The target was a universal stress protein from Halanaerobium.

Target sequence: MNKILVAVDGSDSSKRAAEKAAELALSLDSEVTLIHVHTETAKPPTDQFNEVASYLSAETLAEIMDQKEERIRNEKEKIVEEAAVFFDKKGIEINKEVLYGDPADVVCDYAEENGFDLIVLADKGQGKVKRFLLGSISDKVVRHANISVLIVK

Starting nanobody, numbered sequentially along the chain: QVQLQESGGGLVQAGGSLRLSCAASGGTISYYNMAWFRQAPGKAREFAAGISAGGSVTDYEDSVKGRFTISRDNAKNTMYLQMNSLKPEDTAVYYCAATRFYSRKGRRDPEGYDYWGKGTQVTVSS

Co-folded model of the target and the binder:
């Protein structure tokens, strides 16, 4: 395993997945990228925002949208930074990515296009009640990825 | 909100070269996947070349592959299209486009892009 892609969403289960990946990366001397995929909430909301926007100059509206986008990005970068702690503690240097789109599709596409050998992600939200079911994102990744997938429970 | 402006178009003889620039303002392009589209008179807007936010993935329409090179300089907040060995068939208005959304299948689709420049005319005479 030369390159490991770790998908995180800020949940406790994704943090456990990141911690396991850090153990693997140290043992295998692997290159690691942490990725968070943000779904399309970054597109301008046209229904509620349009009424307010009709009273604003184009310059003011553009500045408001830029500030909103920056705040959302900073929140998502925090998700990746929190997971990065497990690698920092072990002295592992990593790459960090925040991408936008459908999480399962982006994870699979990004992994293939950038030559990853392994995708690591959590079995999000499944443990106690339906132990045989994967979360929808992890199920799609397992079914559609062209490379090895590790699900951490 | 990012705003895009193309430049570098003009009239050139067949076999010549042009370099298009797409300068961004109102936001950084470092988080955006970007592309060049072109529209010839009477035709639909079509994909020419695309580049991922990190610059590591490039894609080219078959008719321009080997002749066109897409690149980006995030420090200058600018994307480029180097067009060599130009043909009369390359005559079109060239548009730059940007989106944060990462999609392999949507990369060539104009509907996959949120921000557009106003276009720059490229005319290749025989």
């Amino acid at each position: 395993m030369n390159k490991i892609l770790v998908a995180v969403d800020g949940s406790d289960s994704s943090k456990r997945a990141a911690e396991k990946a850090a153990e693997l990366a140290l043992s295998l001397d692997s290159e690691v990228t942490l990725i968070h995929v943000h779904t399309e909430t970054a597109k301008p909301p046209t229904d509620q925002f349009n009424e307010v926007a009709s009273y604003l100059s184009a310059e003011t509206l553009a500045e408001i949208m830029d500030q909103k986008e920056e705040r959302i990005r900073n929140e998502k970068e925090k998700i990746v930074e929190e997971a990065a702690v497990f690698f920092d503690k072990k002295g592992i240097e990593i790459n960090k990515e925040v991408l936008y789109g459908d999480p399962a599709d982006v994870v699979c596409d990004y992994a293939e296009e950038n030559g990853f050998d392994l995708i690591v992600l959590a079995d999000k939200g499944q443990g106690k009640v339906k132990r045989f079911l994967l979360g929808s994102i992890s199920d799609k990744v397992v079914r559609h990825a062209n490379i090895s997938v590790l699900i951490v429970k | 909100q990012v705003q895009l402006q193309e430049s570098g178009g003009g009239l050139v003889q067949a076999g010549g070269s042009l370099r298009l620039s797409c300068a961004a303002s109102g936001g950084t392009i470092s988080y955006y996947n970007m592309a060049w589209f072109r529209q010839a008179p009477g035709k639909a807007r079509e994909f020419a070349a695309g580049i991922s936010a990190g610059g590591s993935v490039t894609d080219y329409e078959d008719s321009v592959k080997g002749r066109f090179t897409i690149s980006r300089d995030n420090a200058k907040n600018t994307m480029y299209l180097q067009m060599n060995s130009l043909k009369p068939e390359d005559t079109a208005v060239y548009y730059c486009a940007a989106t944060r959304f990462y999609s392999r299948k949507g990369r060539r689709d104009p509907e996959g892009y949120d921000y557009w420049g106003k276009g720059t005319q490229v005319t290749v005479s025989s």

All structures and binding outcomes described here were computed by a predictive model, and none was measured experimentally.

The first variant, Y31R/F101H/R107Q/Y115F, scored far below the starting design, which remained the reference. In that design, binder Y31 in CDR1 lay against target R73. In CDR3, F101 rested on target E40, Y100 and G101, R107 formed a salt bridge with target E113, and Y115 had no stable contact. The variant could not be placed reliably on the target. Losing an aromatic surface and a charge pair may have contributed, but the effects could not be separated.

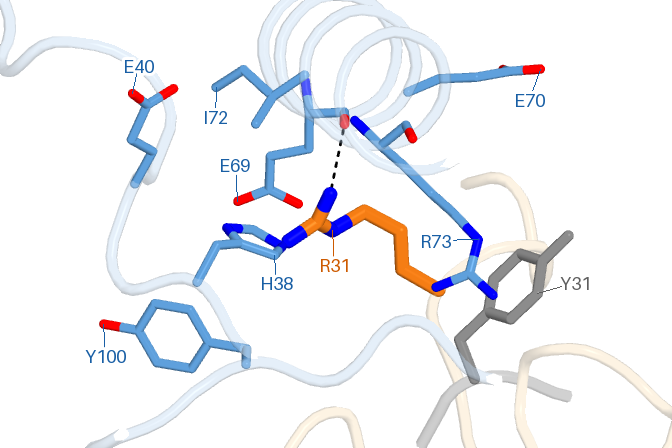
Y31R near target E69, E70 and R73, with the old side chain in gray, the new one in orange and target residues in blue. The close-ups each come from a single predicted structure, whose polar contacts are dashed; the text goes by what most predictions agree on, which may be fewer bonds.

Y102W, in CDR3, was predicted to impair binding. The tyrosine had packed against target L99, V106, D109 and Y110, while hydrogen bonding to the backbone of target Y100 through its own backbone and also to target E113. With tryptophan, the model found no dependable binding mode. The larger ring, which lacks the hydroxyl, probably fitted this site between strand and helix less well.

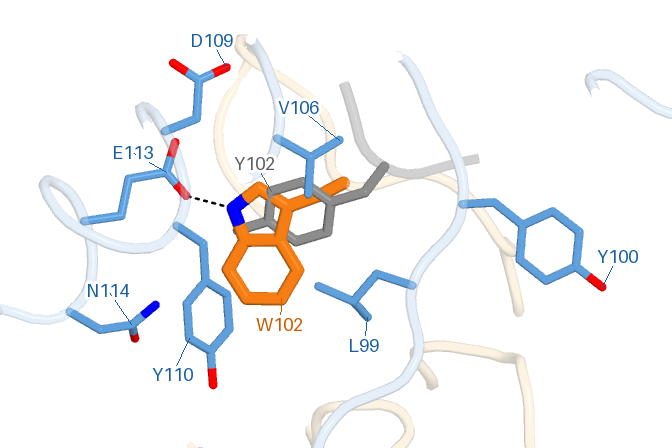
Y102W among target L99, V106, D109, Y110 and E113.

Y31K/F101K/S103T/R107Y came out far behind in the prediction, and its position on the target was uncertain. It removed the aromatic rings that met target R73 and Y100, along with the arginine paired with target E113. It also added a branch at CDR3 position 103, where serine had grazed target D109. Although lysine might seem suited to such an acidic surface, adding positive side chains was not enough in this combination.

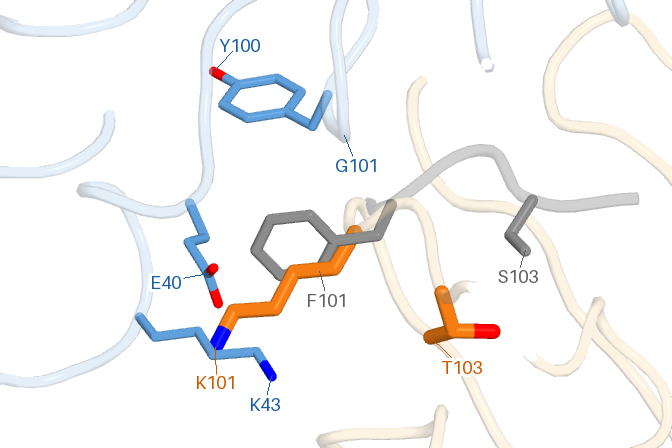
F101K and S103T laid onto the earlier design's pose, near target E40, K43, Y100 and G101.

S52A, in CDR2, was predicted to improve binding and became the reference. Neither the serine nor the alanine made a persistent contact with the target, so the contacts did not explain the gain. Removing the hydroxyl may have affected how the loop sat against the rest of the nanobody.

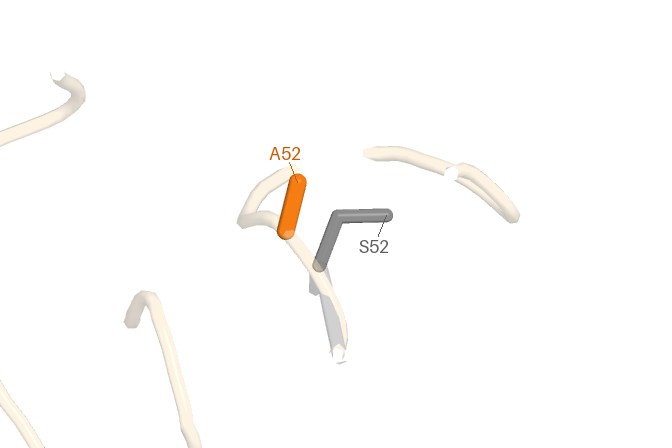
S52A, with no target residue close enough to be drawn.

Y31R on its own scored far below the new reference. Binder Y31 had packed against target R73 and hydrogen bonded to R73 and E77, whereas the arginine variant had no well-defined placement. The replacement removed a ring able to lie against the target's arginine and introduced a like charge, either of which may have been costly with the rest of this binder unchanged.

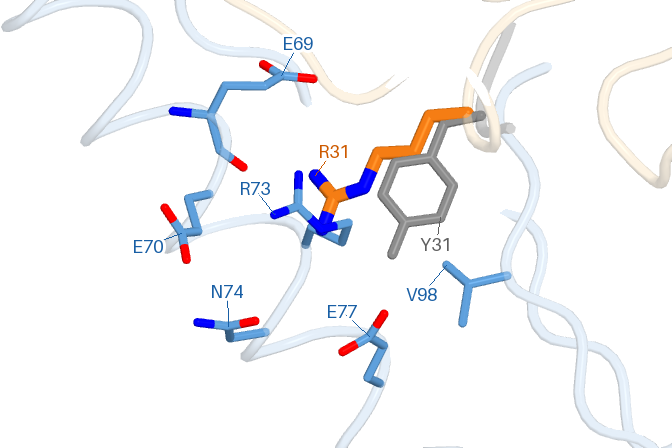
Y31R laid onto the earlier design's pose, near target E70, R73, N74 and E77.

With A53F, in CDR2, the nanobody was predicted to bind much more weakly. The alanine had only brushed L99 on the target's strand, and the phenylalanine variant could not be positioned with confidence. A ring is a reasonable partner for leucine, but the binding geometry of this particular reference may have left too little room for it.

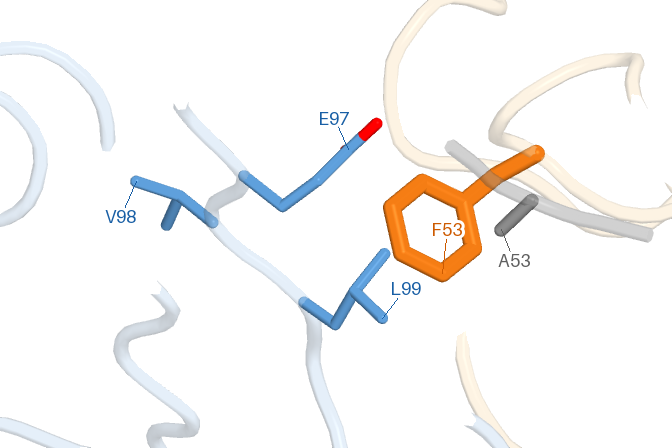
A53F laid onto the earlier design's pose, beside target E97, V98 and L99.

Y31L/G54Y/R100F/Y102A also fell far behind in the prediction, with no reliable model of the complex. Binder R100 in CDR3 had formed a salt bridge with target E69 and lain against target Y100, and phenylalanine could not supply that charge. The variant also gave up the packing and side-chain hydrogen bonds of binder Y31 and Y102. In CDR2, it placed a large ring where G54 had just reached target E97, L99 and Y110. Any of these changes could have disrupted the fit.

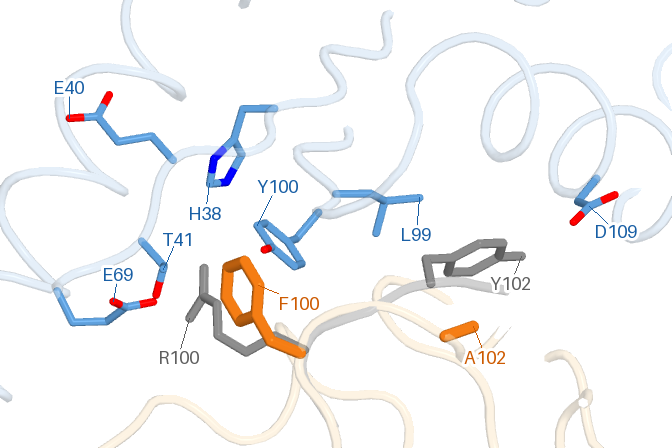
Y102A and R100F laid onto the earlier design's pose, near target E40, E69, L99, Y100 and D109.

Y31R/A53F/F101L/D114G came out ahead in the prediction and was carried forward as the reference. Binder F53 now packed against target E97, L99 and Y110, while binder Y102 lost its packing on L99 and gained a hydrogen bond to target N114. Where F101 had rested on target Y100 and G101, leucine kept Y100 and reached the target loop at E40, T41 and A42. Binder R100 gained a salt bridge with target E40. R31 made no stable contact, and CDR3 position 114 made none before or after.

Y31R and A53F had each been strongly unfavorable alone, so their effects evidently depended on the surrounding sequence. A small shift in binding geometry, perhaps permitted by the leucine or the flexible glycine, could have made room for them. No individual replacement could be credited.

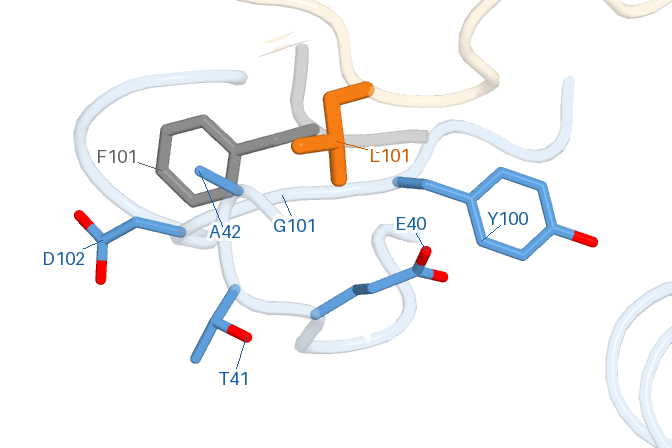
F101L beside target E40, T41, A42, Y100 and G101.

S103A was predicted to impair binding severely. The CDR3 serine had made only glancing contact with target D109, yet the alanine variant had no trustworthy placement. So light a contact did not account for the loss. The hydroxyl may have helped shape the loop between binder Y102 and R104, both of which engaged the target.

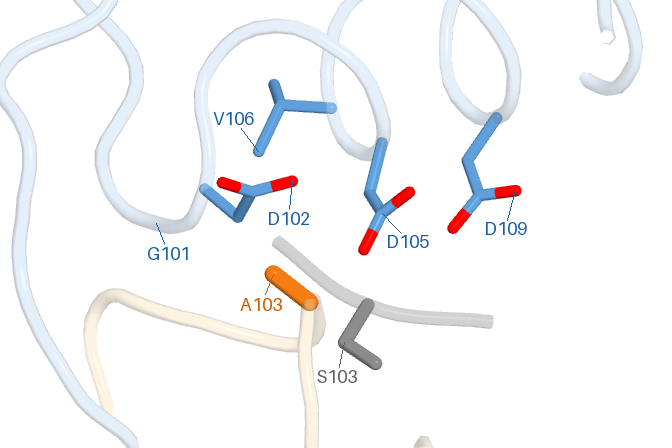
S103A laid onto the earlier design's pose, near target D105, V106 and D109.

N33T, in CDR1, scored above the reference and replaced it. Neither asparagine nor threonine contacted the target consistently. The new contacts appeared at the binder's N-terminus, where framework residue Q1 packed against target A62 and hydrogen bonded to D66 and E69. The effect was therefore probably indirect, perhaps through a change in loop support or in the tilt of the nanobody.

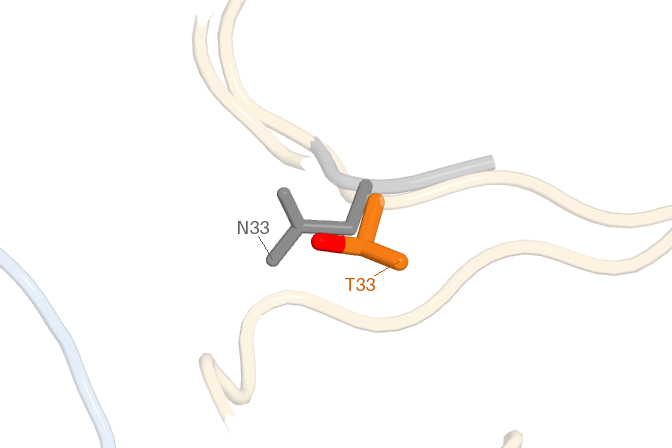
N33T, with no target residue near enough to be shown.

E111D, in CDR3, left predicted binding essentially unchanged, and the reference was kept. The glutamate had grazed target A42, whereas the shorter aspartate made no lasting contact. Hydrogen bonds from binder Q1 to target D66 and E69, and from binder Y115 to target E69, also disappeared. Their loss at no evident cost suggested that these peripheral bonds were not decisive.

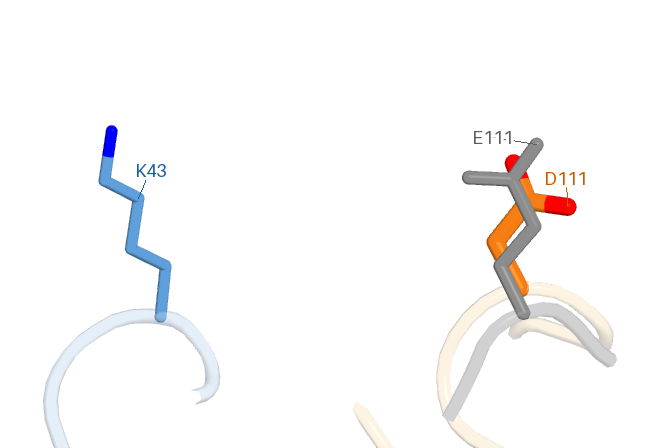
E111D near target K43.

The V57I variant was predicted to bind more weakly than the reference. Valine and isoleucine at this CDR2 position both packed against target E113, so the extra carbon brought no new partner. Binder Q1 lost its hydrogen bond to target D66, and Y115 its bond to target E69. Because E111D had lost the same bonds without penalty, the contacts did not clearly explain the result.

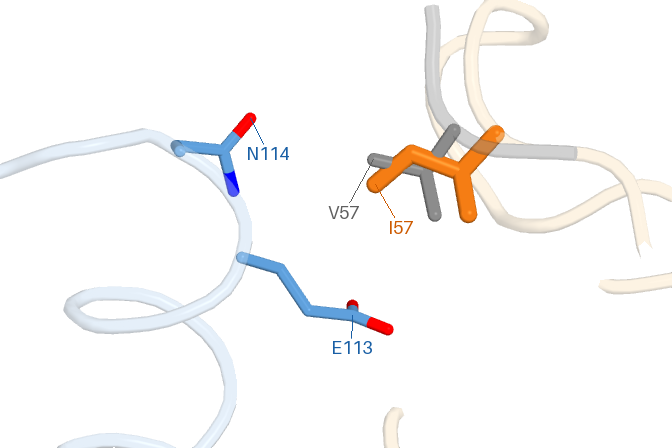
V57I beside target E113 and N114.

Y102F scored far below the reference. Phenylalanine preserved the backbone hydrogen bond with target Y100 and the packing on V106, D109 and Y110, but lost the hydrogen bonds to E113 and N114. Binder Q1 also lost contacts with target A62, D66 and E69. Since the replacement removed only a hydroxyl, that group probably helped anchor the ring to the polar end of the target helix, consistent with the result for tryptophan.

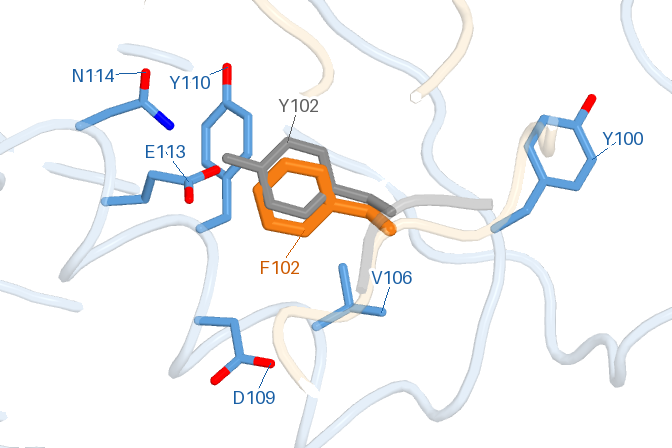
Y102F among target Y100, V106, D109, Y110, E113 and N114.

S56V, in CDR2, came out behind in the prediction. The serine, hydrogen bonded to target N114 in the starting design, touched it only lightly in the reference, and valine made no stable contact. Binder Q1 also lost its packing on target A62 and its hydrogen bond to D66. A small polar residue may suit this edge better than a branched hydrophobic one.

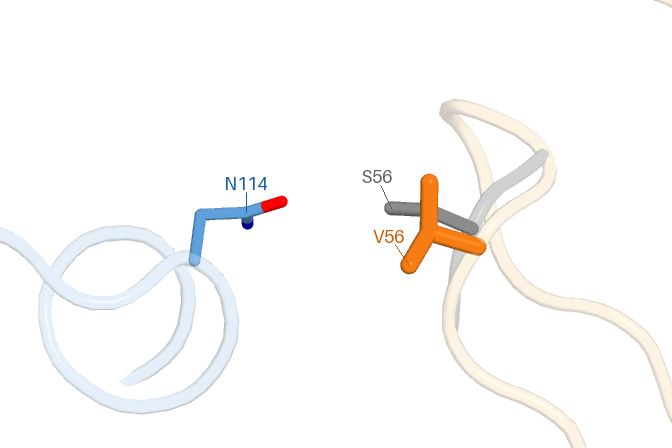
S56V near target N114.

R100D/L101F/S103G/E111D was predicted to weaken binding sharply and gave no reliable binding mode. Binder R100 had formed salt bridges with target E40 and E69, so aspartate would have placed a negative charge among acidic residues. The variant also restored phenylalanine where leucine had fitted against target E40, T41, A42 and Y100, removed the serine near target D109, and shortened E111. Charge reversal was a plausible cause but was not isolated, and altering S103 alone had already been very costly.

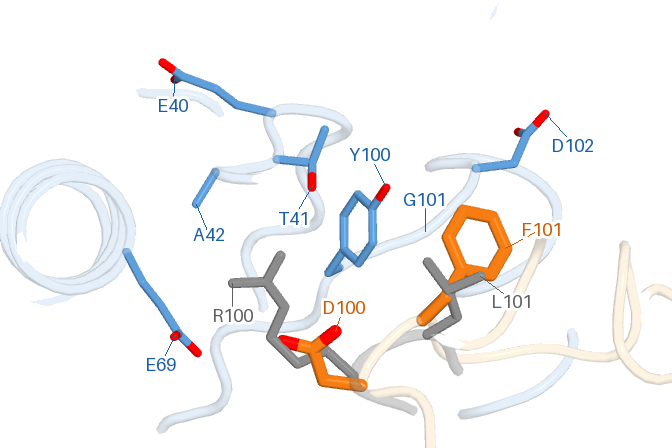
L101F and R100D near target E40, T41, A42, E69 and Y100.

F53Q/Y102F/G112N/Y115N scored below the reference. Where binder F53 had packed against target E97 and L99, glutamine only skimmed E97, V98 and L99. F102 again lacked the hydrogen bonds to target E113 and N114. In CDR3, N112 grazed target A42 as glycine had, while N115 lost the tyrosine's hydrogen bond to target E69. Binder Q1 left target A62 and M65 and exchanged hydrogen bonding to D66 for packing. The decline was smaller than with Y102F alone, for reasons the contacts did not reveal.

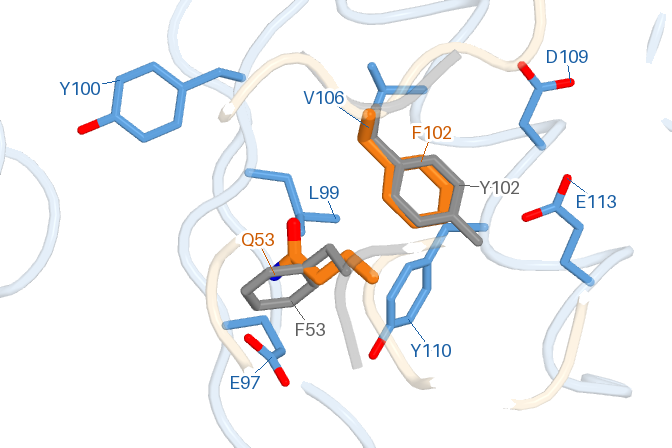
Y102F and F53Q near target E97, L99, Y110 and E113.

The best design overall carried Y31R/N33T/S52A/A53F/F101L/D114G. It was predicted to bind far more tightly than the starting nanobody, with a confidently modelled interface.

Final sequence: QVQLQESGGGLVQAGGSLRLSCAASGGTISRYTMAWFRQAPGKAREFAAGIAFGGSVTDYEDSVKGRFTISRDNAKNTMYLQMNSLKPEDTAVYYCAATRLYSRKGRRDPEGYGYWGKGTQVTVSS

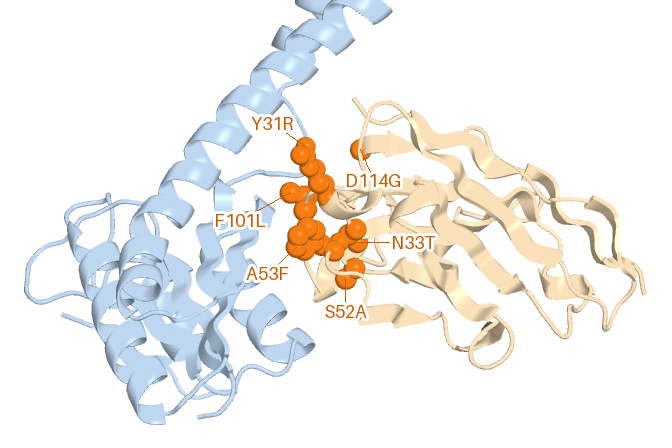
The final complex, with the target in pale blue, the binder in pale orange and side chains differing from the start as orange spheres.

On this target, the predictions favored a CDR3 that combined close packing with positive charges facing acidic residues. Binder position 102 called for tyrosine, with its backbone paired to target Y100, its ring against V106, D109 and Y110, and its hydroxyl available to E113 and N114. The best design kept arginines at binder position 100 for target E40 and E69, at 104 for E112 and E113, and at 107 for E113, although none was tested alone. Leucine at binder position 101 covered target E40 to A42 and Y100, and phenylalanine at 53 covered E97 and L99. Binder Q1 and Y115 added peripheral hydrogen bonds, while A52 and T33 were favored without stable contacts of their own.

The predictions argued against replacing binder Y102, removing the hydroxyl of S103, or placing larger hydrophobic residues at 56 and 57. Every variant that gave up R100 or R107 also fared poorly. F53 and R31 were favorable only as part of the set with L101 and G114, and R31 ended up against the like charge of target R73, so neither should be assumed to help on its own.